# Designing a minibinder for a tick P2X purinoreceptor 7 intracellular domain-containing protein

Target, from Rhipicephalus sanguineus: MRWCTCDHCVPSSNAEENVCCREIDEVVAKGNDDCITTHVDFPSVCLNPAVLEAAYYAFDELGVPIEGEIHKKYRFVAYRLFTKWIWRRLGRHNRVVLPACTVERIRREFPSASYVGFRHPPLED

Starting binder, 67 residues: QSLRERFIERLEERISSFSPDDASFLRSLLDAFVEFFKNNSDISDEVILILYEIFLELIKKFRRKSQ

This is the structural model for those sequences.
Amino acid sequence: MRWCTCDHCVPSSNAEENVCCREIDEVVAKGNDDCITTHVDFPSVCLNPAVLEAAYYAFDELGVPIEGEIHKKYRFVAYRLFTKWIWRRLGRHNRVVLPACTVERIRREFPSASYVGFRHPPLED
Amino acid sequence: QSLRERFIERLEERISSFSPDDASFLRSLLDAFVEFFKNNSDISDEVILILYEIFLELIKKFRRKSQ
């Protein structure tokens, strides 16, 4: 992939999502000369379930039931924590495109439920 | 006294002003941060500040809802 220089991106059919972390000035400013997903702080910001669980309550409206799978909740929070880490403050109506490597790394950590779960029958059963 | 210890103390102080039920819930979330800090000694001050700011937003939401 010619647009990726960090070696961790996975291409999307939506070209607007094909953004390398190395082309985002705020990401490069973190001082790591490599993929942002290898930054020493990345696991603590994006991949720790205890942190994500606590932060979920800060990002969600109080009194709204938690719906959907646990991994969907963690992905939602991880994206927002990444945004806060890189850009410090982002208004609700300001969209920022996350680097493809970041999205892939978070999805790999918190995948959607699947039929291959050894402890669960598929929903279509 | 480390940055993380100062933040935990400040958060405990703010939690103490809530009703027993709200304080208990907020305390359980703070305990998760404490365990995270114990298990991750190498996290940067920047991340500690982010987590502190997140918890302050949580406290702010709880105070508004209780009013």

The site is largely helical, with nonpolar target residues such as Val45, Ala54, Leu81 and Trp85 alongside charged Lys30, Asp41, Asp60, Lys84 and Arg88. The binder meets it with helices 2 and 3 and their connecting loop. All structures and outcomes here are computed, not measured. Each mutant is compared with the parent sequence, the best design up to that point.

## Isoleucine 50 to lysine

Will the target be bound less tightly after this substitution?

Prediction: Yes, much less tightly. In helix 3, Ile50 rests against target Lys84 and Trp85. The mutant has no reliable docked structure, plausibly because lysine replaces nonpolar packing with a positive charge beside another.

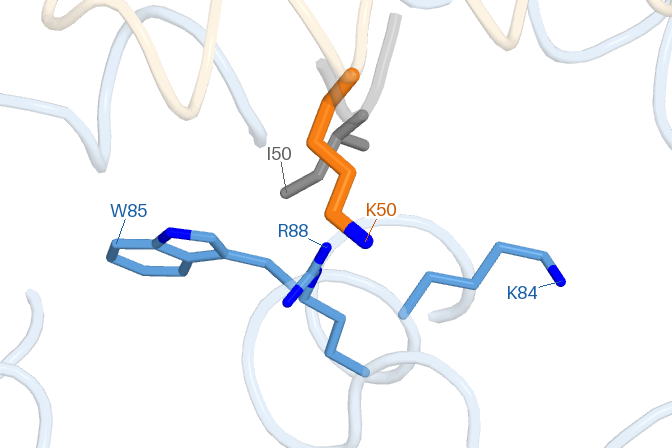
Isoleucine 50 (old side chain, gray) to lysine (new, orange), with target Lys84, Trp85 and Arg88 (blue). Here and below, any dashes link polar atoms that lie close in one sampled model; the text follows the consensus of the predictions, so the two can differ.

## Glutamate 46 to asparagine

How well does this mutant bind?

Prediction: Probably less well than before. Glu46, in helix 3, lies near the like-charged target Asp41 but forms a salt bridge with target Lys30. Neutral asparagine only grazes the target, suggesting that the bridge outweighs the repulsion.

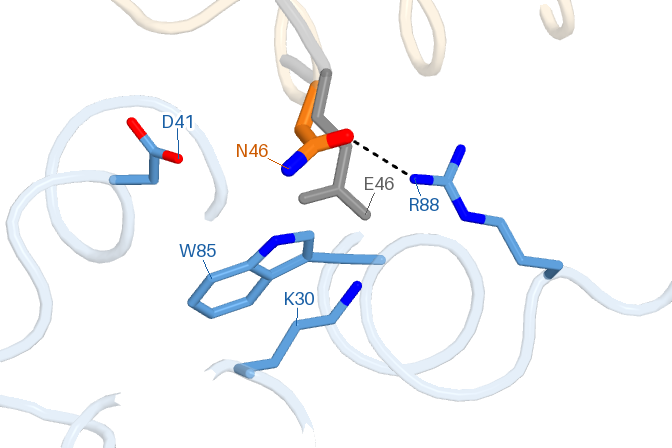
Glutamate 46 to asparagine, with target Lys30, Asp41, Trp85 and Arg88.

## Phenylalanine 25 to methionine, isoleucine 43 to lysine, phenylalanine 62 to valine, lysine 65 to leucine

Do these substitutions help or harm binding?

Prediction: They harm it. In the parent, Phe25 lies against target Tyr57 and loop residue Ile43 brushes target Asp41 and Ser44, while positions 62 and 65 make no lasting contact. The mutant's placement is uncertain, and no single substitution can be blamed.

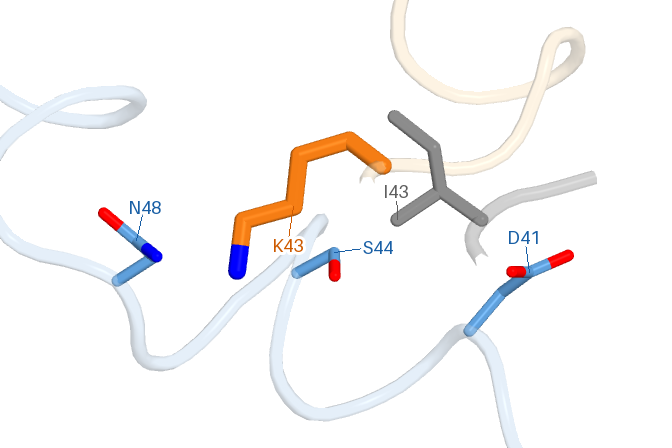
Isoleucine 43 to lysine, with target Asp41, Ser44 and Asn48.

## Phenylalanine 25 to tryptophan, valine 47 to tryptophan, isoleucine 54 to methionine, lysine 61 to phenylalanine

Should this set go into affinity maturation?

Prediction: No; it seems to undermine binding severely. All four positions touch the target in the parent, and the mutant finds no convincing fit. Tryptophan may be too bulky where Val47 meets target Asp41 and Val45, and phenylalanine lacks Lys61's hydrogen-bonding amine, but neither is tested alone.

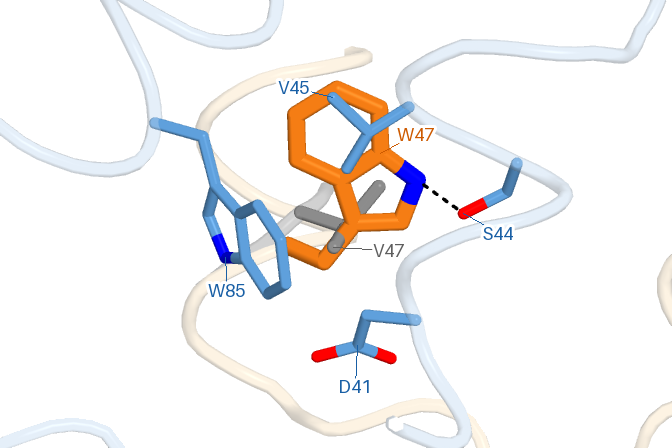
Valine 47 to tryptophan, with target Asp41, Ser44, Val45 and Trp85.

## Glutamate 13 to lysine, phenylalanine 36 to asparagine, isoleucine 50 to phenylalanine, glutamate 57 to lysine

Is this mutant a stronger or weaker candidate?

Prediction: Stronger, it seems, and it becomes the parent. Phe50 keeps isoleucine's contacts with target Lys84 and Trp85 and also reaches Val45. In helix 2, Asn36 trades some of phenylalanine's packing for a hydrogen bond to target Asn48. Lys57 newly touches target Ala58 and Phe59, while position 13 stays off the interface. The credit belongs to the set.

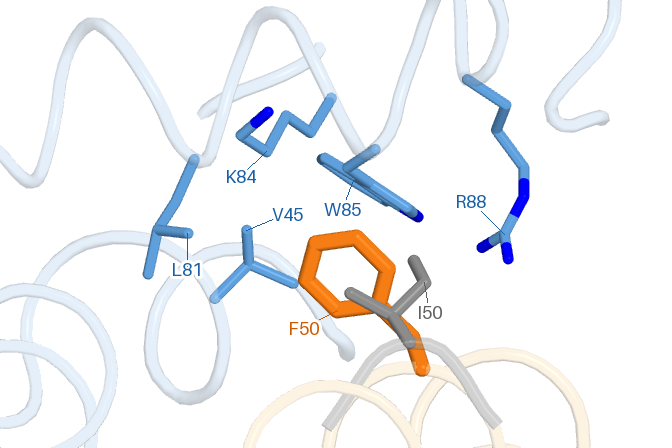
Isoleucine 50 to phenylalanine, with target Val45, Leu81, Lys84, Trp85 and Arg88.

## Phenylalanine 50 to tyrosine, leucine 51 to isoleucine, leucine 58 to asparagine, lysine 61 to glutamine

What is the effect on binding?

Prediction: Strongly negative. These helix 3 residues cover target Trp85, Val51, Tyr57 and Asp60, respectively, and the mutant cannot be placed reliably. Added polarity at 50 and 58, a different shape at 51 or loss of Lys61's salt bridge could each contribute.

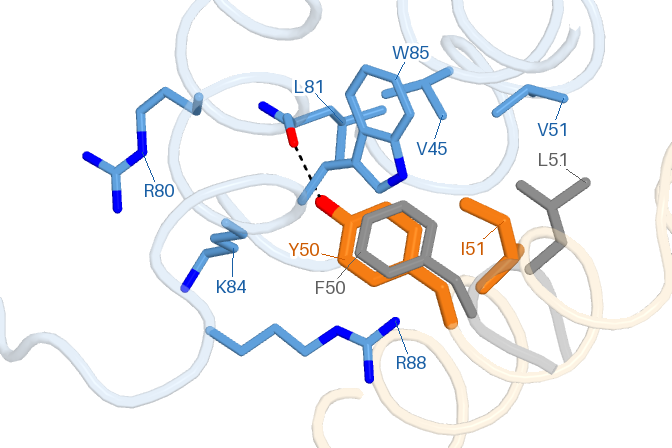
Phenylalanine 50 to tyrosine and leucine 51 to isoleucine, with target residues including Val45, Val51, Lys84 and Trp85.

## Isoleucine 43 to methionine

Will the target be bound less tightly?

Prediction: No, more tightly, so Met43 is carried forward. Both side chains reach from the loop to target Ser44, and binder Asn36 loses its hydrogen bond to target Asn48. The contacts do not explain the gain.

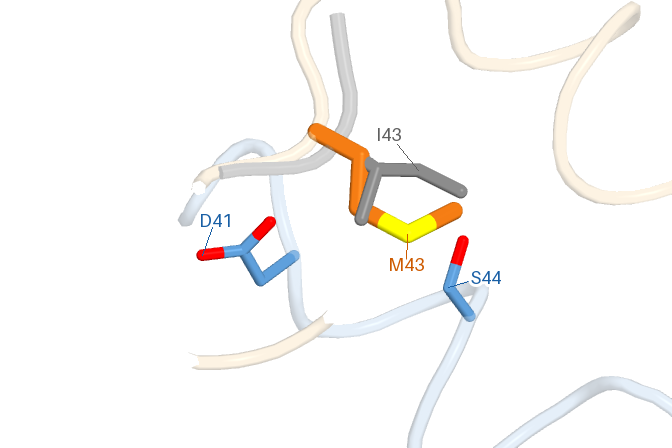
Isoleucine 43 to methionine, with target Asp41 and Ser44.

## Serine 66 to asparagine

How well does the binder bind now?

Prediction: Probably about as well as before. Neither polar residue engages the target from this end of helix 3. The parent keeps serine.

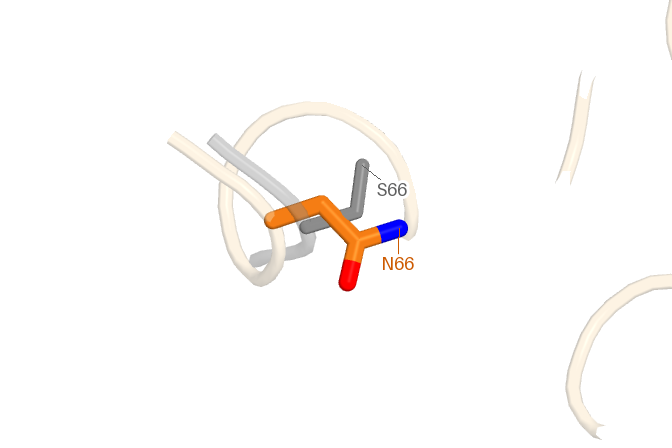
Serine 66 to asparagine, with no target residue close enough to show.

## Valine 47 to alanine

Does this help or harm binding?

Prediction: It helps, and Ala47 joins the parent. Alanine keeps valine's contact with target Asp41 but gives up Val45 and Trp85. Binder Phe50 now reaches target Leu81, binder Leu51 reaches target Val45, and binder Asn36 hydrogen-bonds to the backbone of target Ser44. A smaller side chain may let its neighbors settle closer.

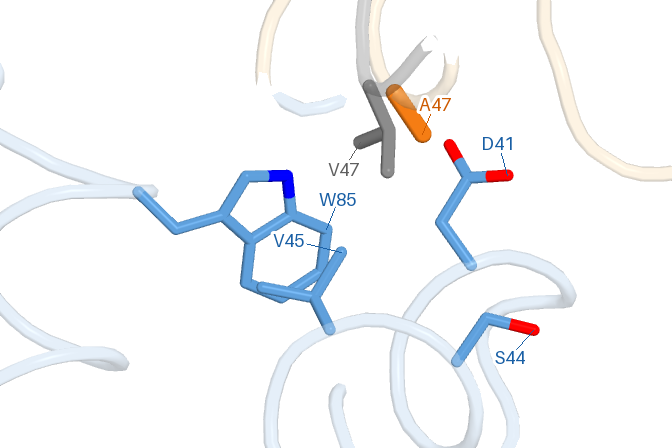
Valine 47 to alanine, with target Asp41, Ser44, Val45 and Trp85.

## Lysine 61 to arginine

Should this substitution go into affinity maturation?

Prediction: No; it seems to weaken binding. Arginine preserves the salt bridge to target Asp60 but loses lysine's hydrogen bond to the backbone of target Tyr57. Charge alone is apparently not enough here.

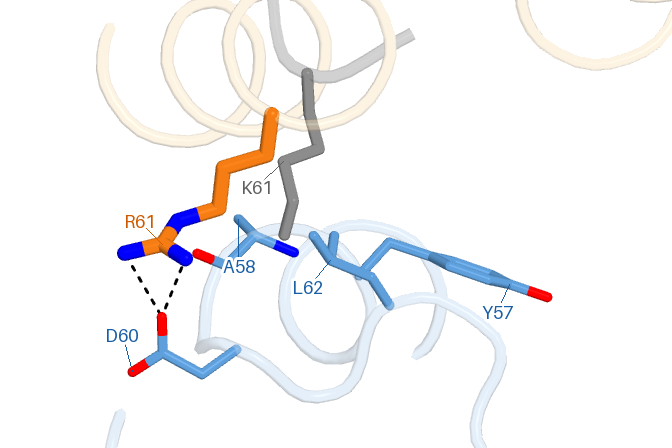
Lysine 61 to arginine, with target Tyr57, Ala58, Asp60 and Leu62.

## Leucine 29 to phenylalanine, methionine 43 to leucine, serine 44 to asparagine, lysine 57 to arginine

Is this a stronger or weaker candidate?

Prediction: Neither; it seems equivalent, and the parent stays. Phe29 shifts from target Ala50 toward Glu53 and Tyr57. Binder Leu43 and Asn44 add packing against target Asp41, with the loop's hydrogen bonds intact, while Arg57 loses target Ala58. Gains and losses may cancel.

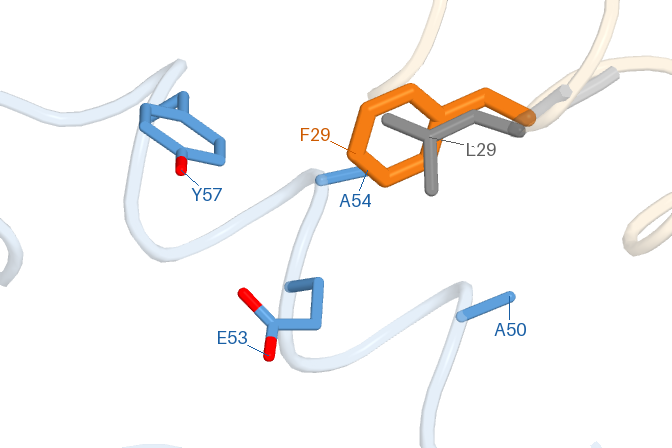
Leucine 29 to phenylalanine, with target Ala50, Glu53, Ala54 and Tyr57.

## Leucine 29 to isoleucine

What is the effect on binding?

Prediction: Neutral. Leucine sits against target Ala50 and Ala54, which isoleucine only skims, so close packing at this helix 2 position seems dispensable. Leucine stays.

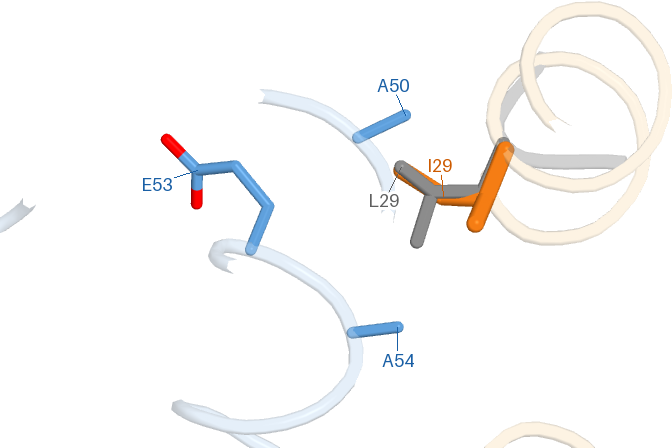
Leucine 29 to isoleucine, with target Ala50, Glu53 and Ala54.

## Isoleucine 8 to valine

Will the target be bound less tightly?

Prediction: No, about equally tightly. This trims a helix 1 side chain that has no lasting target contact. The parent is unchanged.

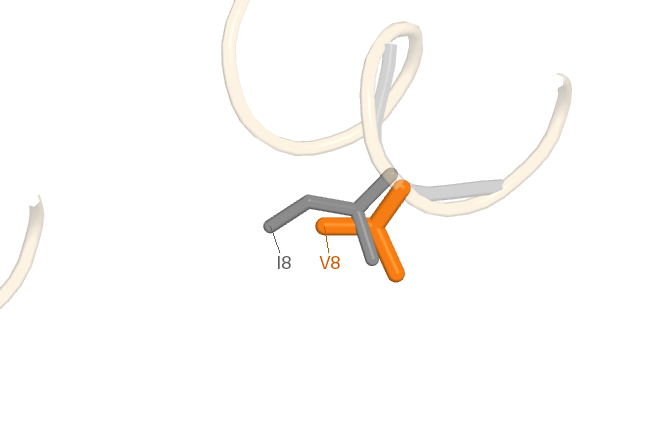
Isoleucine 8 to valine, with no target residue nearby.

## Serine 44 to threonine

How well does this mutant bind?

Prediction: Probably far less well. Threonine keeps serine's hydrogen bonds to target Asp41, but binder Asn36 and Asn40 lose theirs to the backbone of target Ser44 and Val40, respectively. Since asparagine is tolerated here in an earlier set, threonine's branching next to the backbone may be what disturbs the loop.

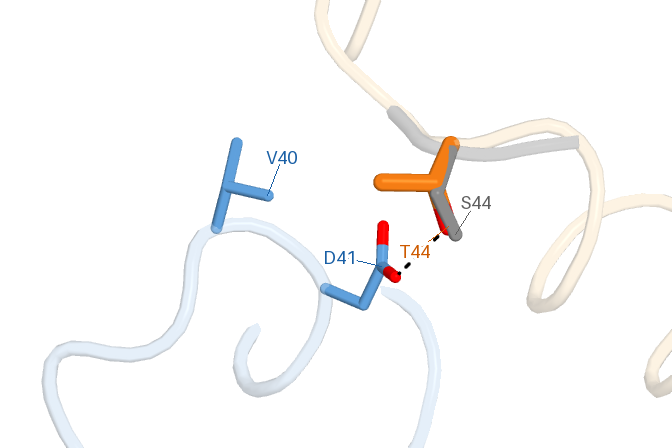
Serine 44 to threonine, with target Val40 and Asp41.

## Aspartate 42 to tyrosine

Does this help or harm binding?

Prediction: It harms it greatly. Both residues make only glancing contact near target Val40, yet binder Asn36 loses its hydrogen bonds to target Ser44. The effect looks indirect, perhaps because aspartate helps shape the loop.

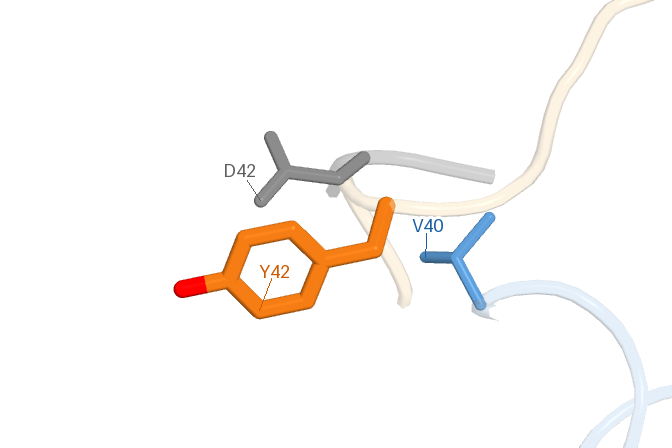
Aspartate 42 to tyrosine, with target Val40.

## Leucine 29 to phenylalanine, asparagine 40 to glycine, isoleucine 54 to methionine, lysine 61 to glutamate

Should this set go into affinity maturation?

Prediction: No; it seems to undermine binding. Gly40 loses asparagine's hydrogen bonds to target Val40 and Ser44, binder Met54 loses target Ala54 and Leu81, and Glu61 turns attraction to target Asp60 into repulsion. Phe29 shifts as before, and binder Phe33 loses its packing. Any of these could matter.

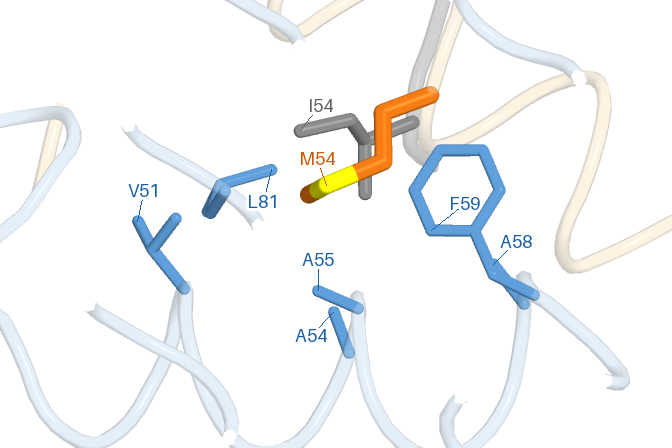
Isoleucine 54 to methionine, with target residues including Ala54, Ala55, Phe59 and Leu81.

## Valine 34 to isoleucine

Is this a stronger or weaker candidate?

Prediction: Neither, it seems. Although it lies in helix 2, position 34 makes no steady target contact with either side chain. Valine stays.

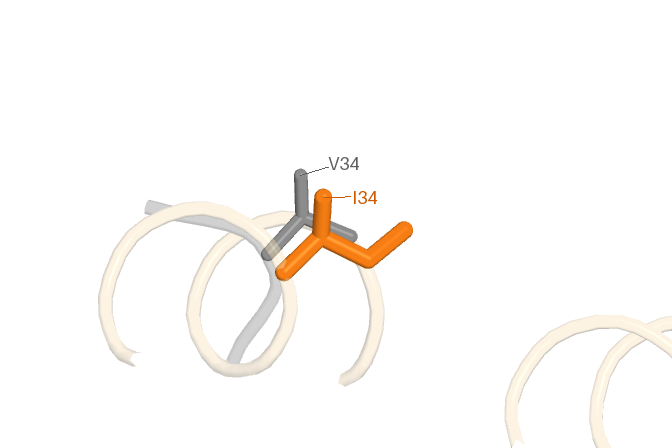
Valine 34 to isoleucine, with no target residue in range.

## Lysine 13 to arginine

What is the effect on binding?

Prediction: Negative, so lysine stays. Neither residue engages the target from helix 1. Binder Asn36 and Asn40 lose their hydrogen bonds to the target backbone, but the contacts do not reveal why.

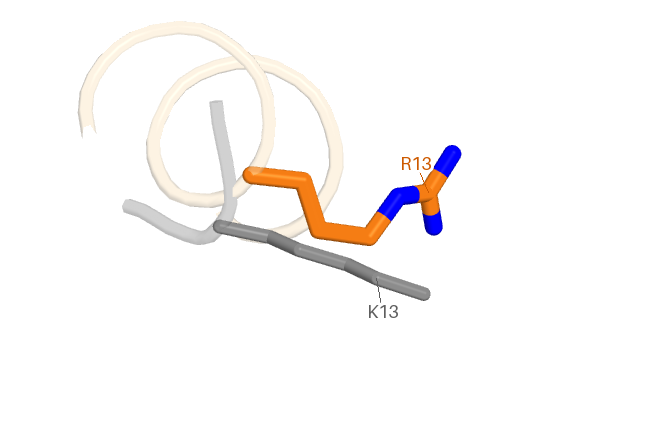
Lysine 13 to arginine, with no target residue close by.

## The resulting design

The best design overall is: QSLRERFIERLEKRISSFSPDDASFLRSLLDAFVENFKNNSDMSDEAILFLYEIFLKLIKKFRRKSQ

It carries Lys13, Asn36, Met43, Ala47, Phe50 and Lys57. Its interface is modelled with confidence, and it is predicted to bind far better than the starting binder.

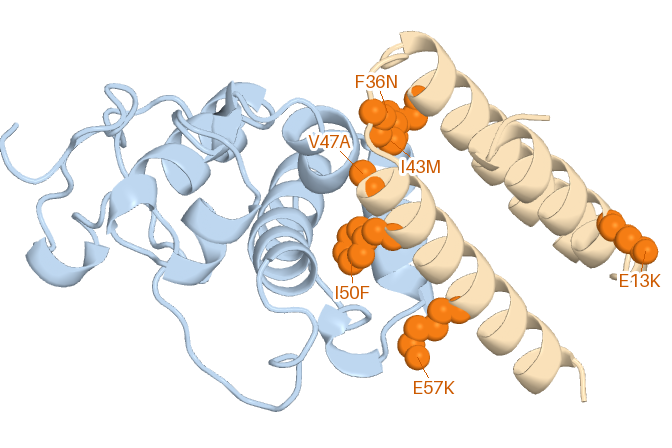
The final complex, with the target pale blue, the binder pale orange and substituted side chains as orange spheres.

## What this target wants

The predictions favor a nonpolar binder face, with Phe33, Leu51, Ile54 and Leu58 covering the target from Val45 to Phe59. Binder position 50 suits a large nonpolar side chain against target Leu81, Lys84 and Trp85, while 47 does best small and 29 is more forgiving.

Around the binder's loop, they favor Asn36 and Asn40 hydrogen-bonding to target Ser44 and Val40, together with Asp42, Met43 and a serine at 44 that bonds to target Asp41. At the edges, binder Glu46 pairs with target Lys30, and binder Lys61 with target Asp60 and the Tyr57 backbone.

The clearest single substitutions to avoid in the binder are lysine at 50, threonine at 44 and tyrosine at 42, followed by asparagine at 46 and arginine at 61 or 13. Even a conservative substitution can be costly in the model, so check the neighboring hydrogen bonds as well as the changed residue's own contacts.